The surface this nanobody covers is mostly helical, with a patch of leucine, phenylalanine and alanine side chains bordered by glutamines and aspartates. It belongs to the target, a nucleotidyltransferase-like protein from Nocardiaceae. All structures and binding changes described here are computed, not measured at the bench.

Target sequence: MIPAFDDATGYIPPGRYSCTLQEVQDRLVLADEFTTSYTRNPLFAGLLTYVAHWQDTSDKLQSPSPLLRSFWIAGSFASSKVDPGDIDITPVIDGKLADEAHGKPGSKMIRKLTQHRDGIKQRYGLEVFPLRWYPVVQPHRADASLDGDQQAYLSDRGRLDDWWERCRIDGSDLPSIEGCDSRRGYLEVRL

Starting nanobody: EVQLVESGGGLVQPGGSLTLSCAASGFTFSDYVMAWYRQAPGKKRELVAYIVGKSITLYMDSVKGRFTISRDNAKNSVYLQMNSLRAEDTAVYYCAKVPVGIHEGSSDEAYYWGQGTLVTVSS

Computed backbone of the complex, before any changes:
């Protein structure tokens, strides 16, 4: 469930909140406070098309389960800003399935949906920061033996979680220690 | 050329049911999000439902639990099953090919509409 926006900041509270595409539509697109938005409807249409293209890619590759596990929505789209300029998104991709798809017909779409940032923004209205998911059985153990993919997954997950909870301090062009505090939340959209 | 042809509209009593159909041609149907919209007299056109890929569906609040959108990619067709119809559902219903993104200059950036099919819910 998507929490209410804080009246003073316009942000949802710090944390990652699970929701559905229906909840995103109802709360972030069709809600009364956004009826005057010029950008939220077209951006949402781009998001839906992006999800559809992931489904088509999984089908073409005959993937045993969806390549796109979920995605995170962050930034001003997940706020009370009436006209965000894009949707900040972290697609959570099954890393093992993506690796197994390498070289197969249709696998180039995985790169097009994750790495071609200017093209993704132009085509869908999304600013993409992908996360390749690899299972780690005991992520809490400091002595765990992790391969490079598992280390990258844990590092990227932590880095993106921390980044999505920040906002810039008003009037600052530079990162700062004051900007490191968690000040807003973001969404995890279940598919 | 993109063509969308709606059918299945008609006169029905409150509480009744109708199934709308949309036959699509002129584009790679399975690549696009499809939608149903409706326009009542004197009102602007409004979303009814999206279908995303094969099975993800989204609805406006007033039709949730009563309407079901579906698609058949082999037949290039989109359907809207409407149950428990109410007088306020009276409108011209349009099938739509949903645009991609918000940038300018591409034919993929525009909605494409059918001519619509009239649904009248009246005693």
């Amino acid at each position: 469930m998507i929490p209410a926006f804080d009246d003073a900041t316009g942000y949802i509270p710090p944390g990652r909140y699970s929701c559905t595409l229906q909840e995103v539509q109802d709360r972030l697109v069709l809600a009364d406070e956004f009826t005057t938005s010029y950008t939220r409807n077209p951006l949402f249409a781009g998001l839906l098309t992006y999800v559809a293209h992931w489904q088509d890619t999984s089908d073409k590759l005959q993937s045993p389960s969806p390549l796109l596990r979920s995605f995170w929505i962050a930034g001003s789209f997940a706020s009370s800003k009436v006209d965000p300029g894009d949707i900040d998104i972290t697609p959570v991709i099954d890393g093992k399935l993506a690796d197994e798809a390498h070289g197969k017909p249709g696998s180039k779409m995985i790169r097009k949906l994750t790495q071609h940032r200017d093209g993704i923004k132009q085509r869908y209205g999304l600013e993409v920061f992908p996360l390749r998911w690899y299972p780690v059985v005991q992520p809490h153990r400091a002595d765990a033996s992790l391969d490079g993919d598992q280390q990258a997954y844990l590092s990227d997950r932590g880095r993106l979680d921390d980044w999505w909870e920040r906002c810039r301090i008003d009037g600052s062009d530079l990162p700062s220690i004051e900007g490191c505090d968690s000040r807003r939340g973001y969404l995890e959209v279940r598919l | 050329e993109v063509q969308l042809v709606e059918s299945g509209g008609g006169l029905v009593q409150p509480g009744g049911s109708l199934t709308l159909s949309c036959a699509a041609s002129g584009f790679t149907f399975s690549d696009y999000v499809m939608a149903w919209y409706r326009q009542a007299p004197g009102k602007k056109r409004e979303l009814v439902a999206y279908i995303v890929g094969k099975s993800i569906t989204l609805y406006m609040d007033s039709v949730k639990g009563r309407f079901t959108i579906s698609r058949d990619n082999a037949k290039n067709s989109v359907y809207l099953q409407m149950n428990s119809l109410r007088a306020e559902d009276t409108a011209v219903y349009y099938c739509a090919k949903v645009p991609v993104g918000i940038h300018e200059g591409s034919s993929d950036e525009a909605y494409y509409w059918g001519q619509g099919t009239l649904v009248t819910v009246s005693s």

Numbering is sequential along each chain and follows no antibody scheme. Mutations are always in the binder.

At the start, CDR2 residues Tyr50, Val52 and Leu58 gather around target Leu48, while binder Lys54 and Lys64 form salt bridges with target Asp59 and Asp26, respectively. CDR3 reaches toward target Pro42 and Gln122. Each variant is compared with the working design, the best so far.

Predicted affinity with histidine in place of Thr57 turns out about unchanged, so threonine stays. This CDR2 threonine only grazes target Gln22 and histidine finds no lasting partner, which suggests that neither contributes much directly.

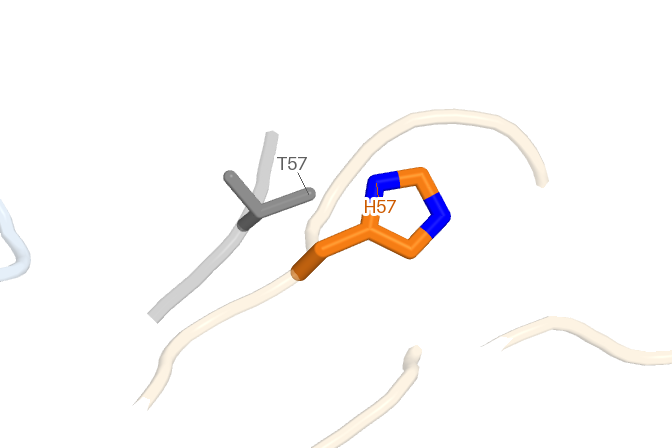
Histidine in place of Thr57, with the old side chain gray and the new one orange; target residues, blue in close-ups, are too distant to appear here. Throughout, dashed lines are the polar contacts of just the one model drawn; some don't hold up in repeat predictions, and the text doesn't count them.

Glutamate in place of Tyr50 and glycine in place of Lys54 make a worse binder by prediction. Glutamate hydrogen-bonds to target Gln25 but gives up the ring's packing against Phe44 and Leu48, and glycine removes the salt bridge to target Asp59. Either CDR2 loss could be responsible.

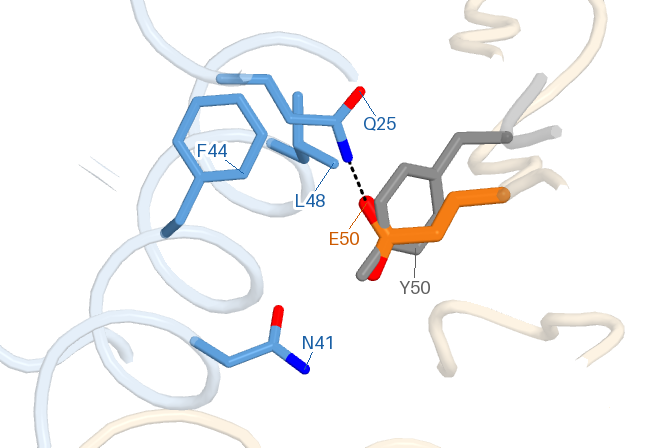
Glutamate in place of Tyr50, with target Gln25, Asn41, Phe44 and Leu48.

With isoleucine in place of Val33 and phenylalanine in place of Tyr50, the binder is expected to hold the target far less firmly. The CDR1 isoleucine trades target Thr49 for Ala45, and phenylalanine keeps the tyrosine's packing partners. These modest shifts do not explain so large a drop.

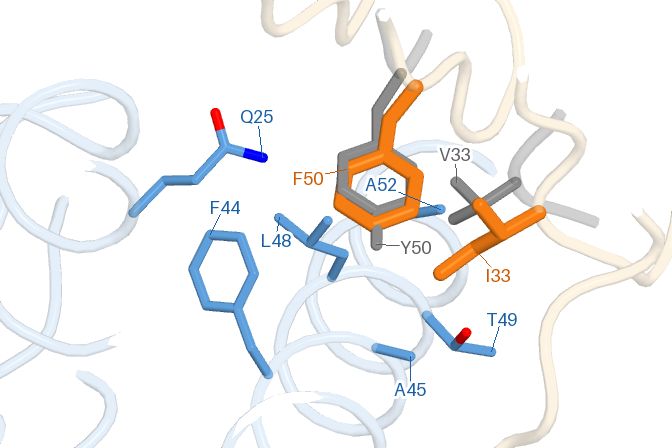
Isoleucine in place of Val33 and phenylalanine in place of Tyr50, with target Phe44, Ala45, Leu48 and Thr49.

The variant with phenylalanine in place of Tyr59 and isoleucine in place of Val100 stays roughly level in computed affinity and is not kept. Position 59 bonds to target Gln22 and Gln25 through its backbone, which phenylalanine preserves. In CDR3, isoleucine retains target Thr49 but loses Arg123 and Tyr124.

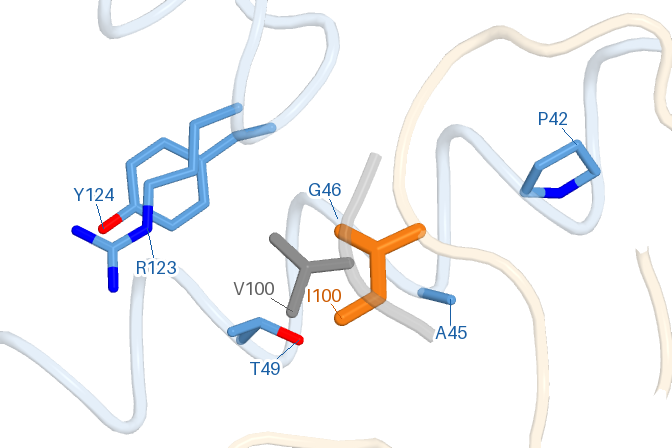
Isoleucine in place of Val100, with target Thr49, Arg123 and Tyr124.

Modelled affinity with arginine in place of Ser55 turns out higher, and this becomes the working design. The short CDR2 serine has no stable partner, whereas arginine lies against target Gln55 and forms a salt bridge with Asp59. Its reach and positive charge probably suit this acidic edge. Elsewhere, binder Tyr50 gains a hydrogen bond to target Asn41.

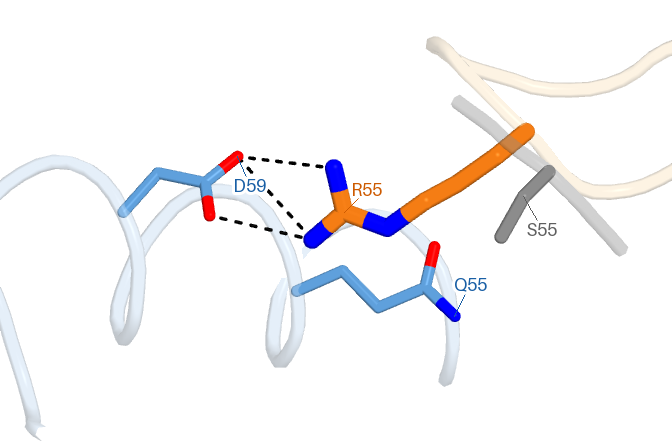
Arginine in place of Ser55, with target Gln55 and Asp59.

Aspartate in place of Tyr50 and phenylalanine in place of Tyr111 are predicted to be about neutral and are not carried forward. Aspartate exchanges the tyrosine's contacts for a hydrogen bond to target Gln25, while either ring at CDR3 position 111 only brushes target Asn41. The Tyr50 ring thus appears dispensable in this background.

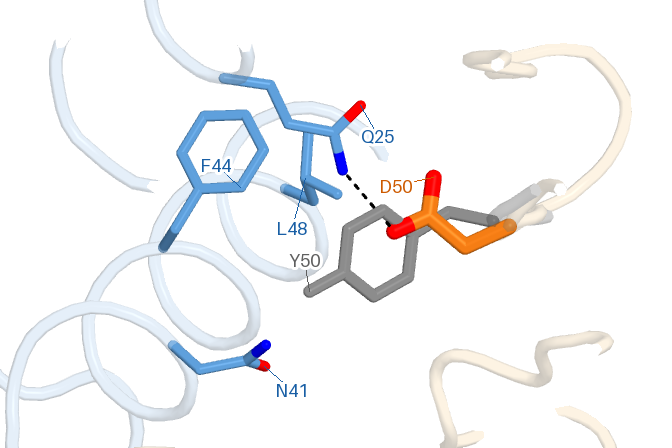
Aspartate in place of Tyr50, with target Gln25, Asn41, Phe44 and Leu48.

With glutamate in place of Ile56 and arginine in place of Leu58, the binder's predicted hold is far weaker. Ile56 normally covers target Val51, Ala52 and Gln55, and Leu58 sits against target Leu21, Phe44 and Leu48. The variant cannot be placed reliably, but burying charges on this largely nonpolar surface is plausibly costly.

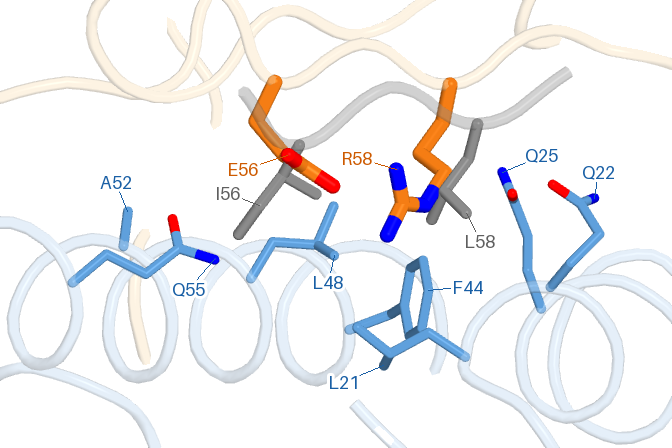
Glutamate in place of Ile56 and arginine in place of Leu58, with target Leu21, Phe44, Leu48 and Ala52.

The variant with asparagine in place of both Ile56 and Ile102 sinks far below the working design in computed affinity. Position 56 swaps its packing for a hydrogen bond to target Gln55. In CDR3, position 102 leaves target Thr39, Pro42 and Leu43 to bond with the Gly85 backbone. The polar bonds apparently fail to repay the lost contacts.

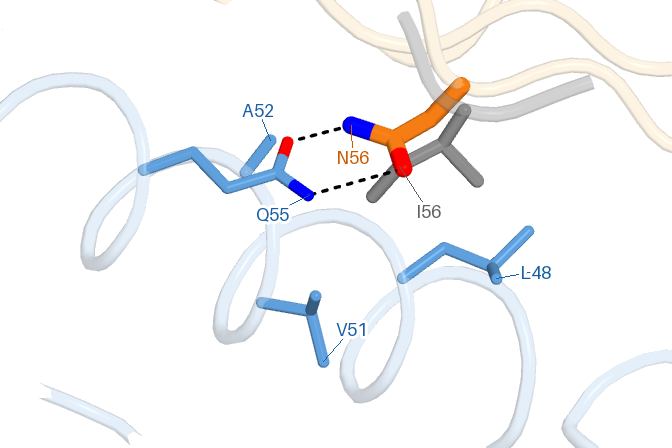
Asparagine in place of Ile56, with target Leu48, Val51, Ala52 and Gln55.

Expected affinity with histidine in place of Arg55 and isoleucine in place of Tyr59 turns out much lower. Histidine, shorter and mostly uncharged, still meets target Gln55 but loses the Asp59 salt bridge. The isoleucine backbone keeps its bond to target Gln22 and loses the one to Gln25. Both losses may matter.

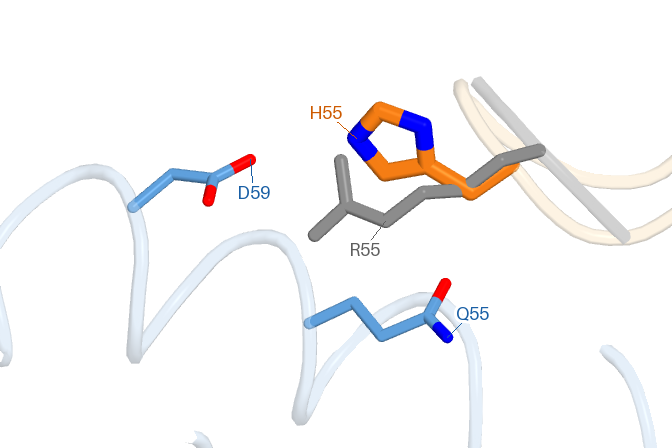
Histidine in place of Arg55, with target Gln55 and Asp59.

Tyrosine in place of both Arg55 and Gly101 gives a weaker binder as modelled. Tyr55 offers target Asp59 a hydrogen bond instead of a salt bridge. In CDR3, Tyr101 keeps the backbone bond to target Pro42 and adds contact with Leu43 and Gly125. It may crowd binder Ile102, which loses target Thr39 and Leu43.

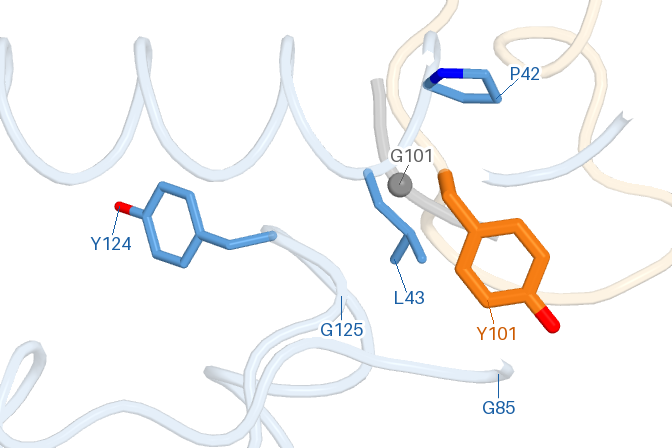
Tyrosine in place of Gly101, with target Pro42, Leu43 and Gly125.

With asparagine in place of Gly53 and proline in place of Ile102, the binder is predicted to grip less firmly. The CDR2 asparagine only skims target Ala52 and Gln55, and proline trades the isoleucine's partners for target Gly125. Both mutations restrict the backbone, so loop shape may play a part.

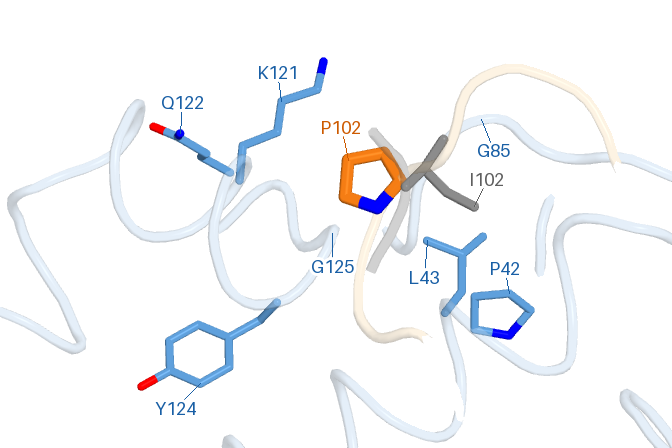
Proline in place of Ile102, with target Pro42, Leu43 and Gly125.

The variant with isoleucine in place of Leu58 and tyrosine in place of Pro99 falls far below the working design in modelled affinity. Isoleucine keeps the leucine's partners, while the CDR3 tyrosine loses proline's faint touch on target Pro42 and Ala45. Contacts shift elsewhere too, but none clearly accounts for the size of the loss.

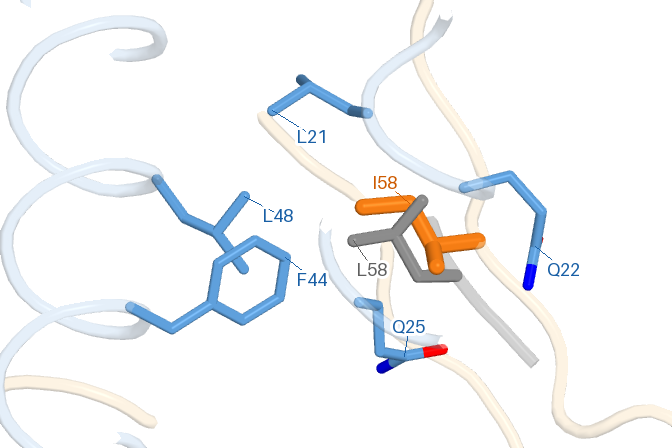
Isoleucine in place of Leu58, with target Leu21, Phe44 and Leu48.

Computed affinity with tryptophan in place of Ile56 and alanine in place of Gly101 turns out far lower. No trustworthy pose emerges, so the new contacts are unknown. Ile56 rests on the target helix at Val51 and Ala52, and Gly101 meets target Pro42 backbone to backbone, so either substitution could disturb a close fit.

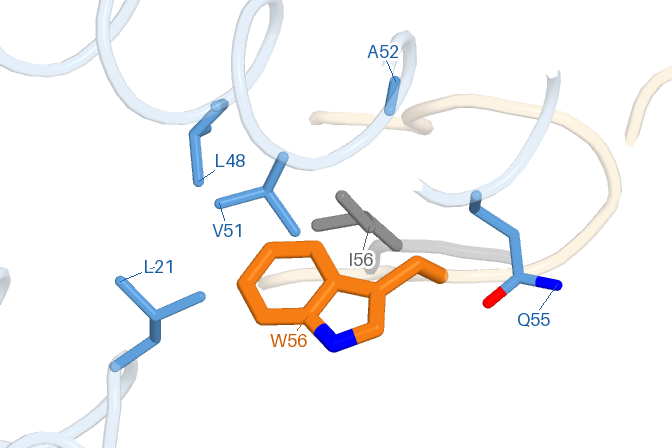
Tryptophan in place of Ile56, with target Leu48, Val51, Ala52 and Gln55.

Arginine in place of Thr57 and asparagine in place of Glu109 make a better binder by prediction, and both enter the working design. Neither the CDR2 nor the CDR3 position engages the target steadily, before or after, so contacts do not explain the gain. A more positive net charge might help near the target's aspartates.

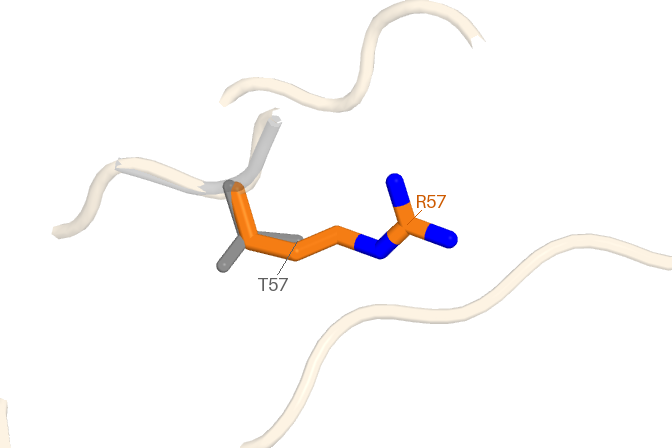
Arginine in place of Thr57, with no target residue near enough to draw.

With glutamate in place of Gly53 and tyrosine in place of Arg55, the binder is expected to hold far less firmly. The target Asp59 salt bridge to position 55 disappears and the nanobody shifts, leaving Glu53 just grazing target Arg123 and Tyr55 grazing target Asp56. A more negative CDR2 may suit this edge poorly.

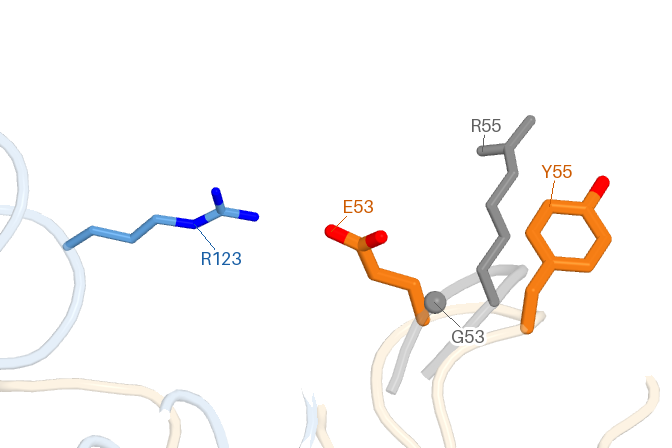
Glutamate in place of Gly53 and tyrosine in place of Arg55, with target Arg123 and the old binder overlaid on the new pose.

The variant with valine in place of Phe29 and alanine in place of Ile102 rises above the working design in predicted affinity and replaces it. CDR1 position 29 has no lasting target contact either way. Alanine gives up the isoleucine's packing and only brushes target Leu43, Gly85 and Gly125. The contacts do not explain the improvement, and neither mutation can be credited alone.

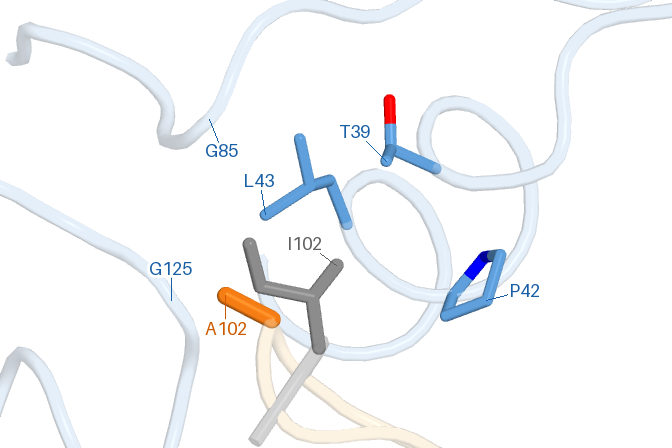
Alanine in place of Ile102, with target Thr39, Pro42, Leu43, Gly85 and Gly125.

Modelled affinity with histidine in place of Tyr50 and lysine in place of Arg55 turns out much lower. The binder moves, and histidine meets target Leu48 and Thr49 while losing Gln25, Asn41 and Phe44. Lysine keeps the positive charge yet makes no salt bridge to target Asp59, suggesting that charge alone cannot anchor this pair of mutations.

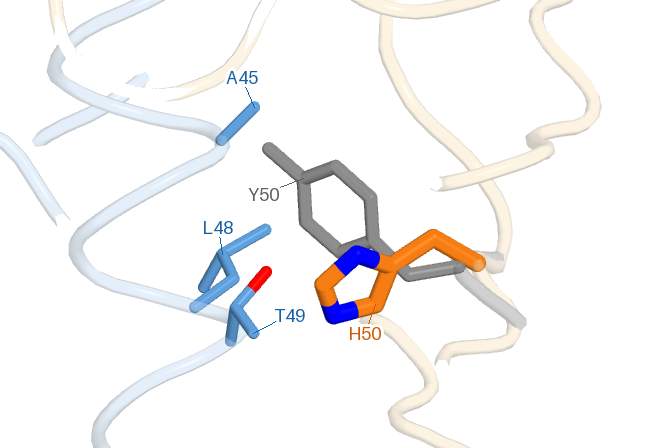
Histidine in place of Tyr50, with target Ala45, Leu48 and Thr49 and the old binder overlaid on the new pose.

Arginine in place of Tyr59 and serine in place of Glu104 are computed to be about neutral, so the working design stands. Arginine preserves the backbone bonds to target Gln22 and Gln25, and the CDR3 serine loses only a glancing contact with target Tyr38.

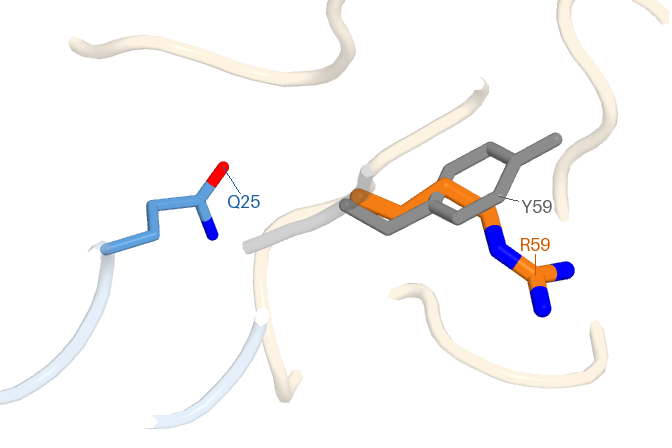
Arginine in place of Tyr59, with target Gln25.

The best design overall carries Val29, Arg55, Arg57, Ala102 and Asn109. It is predicted to bind far better than the start, with a confidently modelled interface.

Final sequence: EVQLVESGGGLVQPGGSLTLSCAASGFTVSDYVMAWYRQAPGKKRELVAYIVGKRIRLYMDSVKGRFTISRDNAKNSVYLQMNSLRAEDTAVYYCAKVPVGAHEGSSDNAYYWGQGTLVTVSS

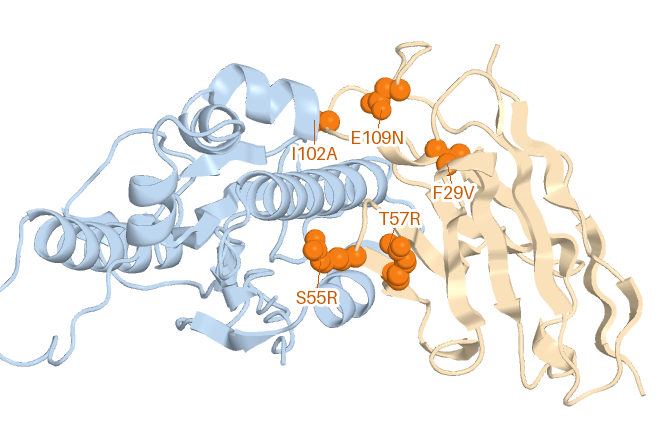
The final complex, with the target pale blue, the binder pale orange and side chains that differ from the start as orange spheres.

Against this target, the predictions favor an interface carried by CDR2. Medium-sized nonpolar side chains at binder positions 52, 56 and 58 cover the patch around target Leu48, and Lys54 and Arg55 pair with target Asp59. Arg55 is the only improvement isolated by a single mutation. Tyr50 adds packing and a hydrogen bond, although aspartate is tolerated there in one variant. Position 59 works through its backbone and accepts phenylalanine or arginine, and framework Lys64 pairs with target Asp26.

In CDR3, the favored designs keep Pro99 and Gly101 but need no large side chain at 102. The evidence on what to avoid comes from paired mutations, so it cannot fix blame on one position. With that caveat, the predictions disfavor polar, charged or very bulky residues at 56, and replacing Gly53, Arg55, Leu58 or Gly101.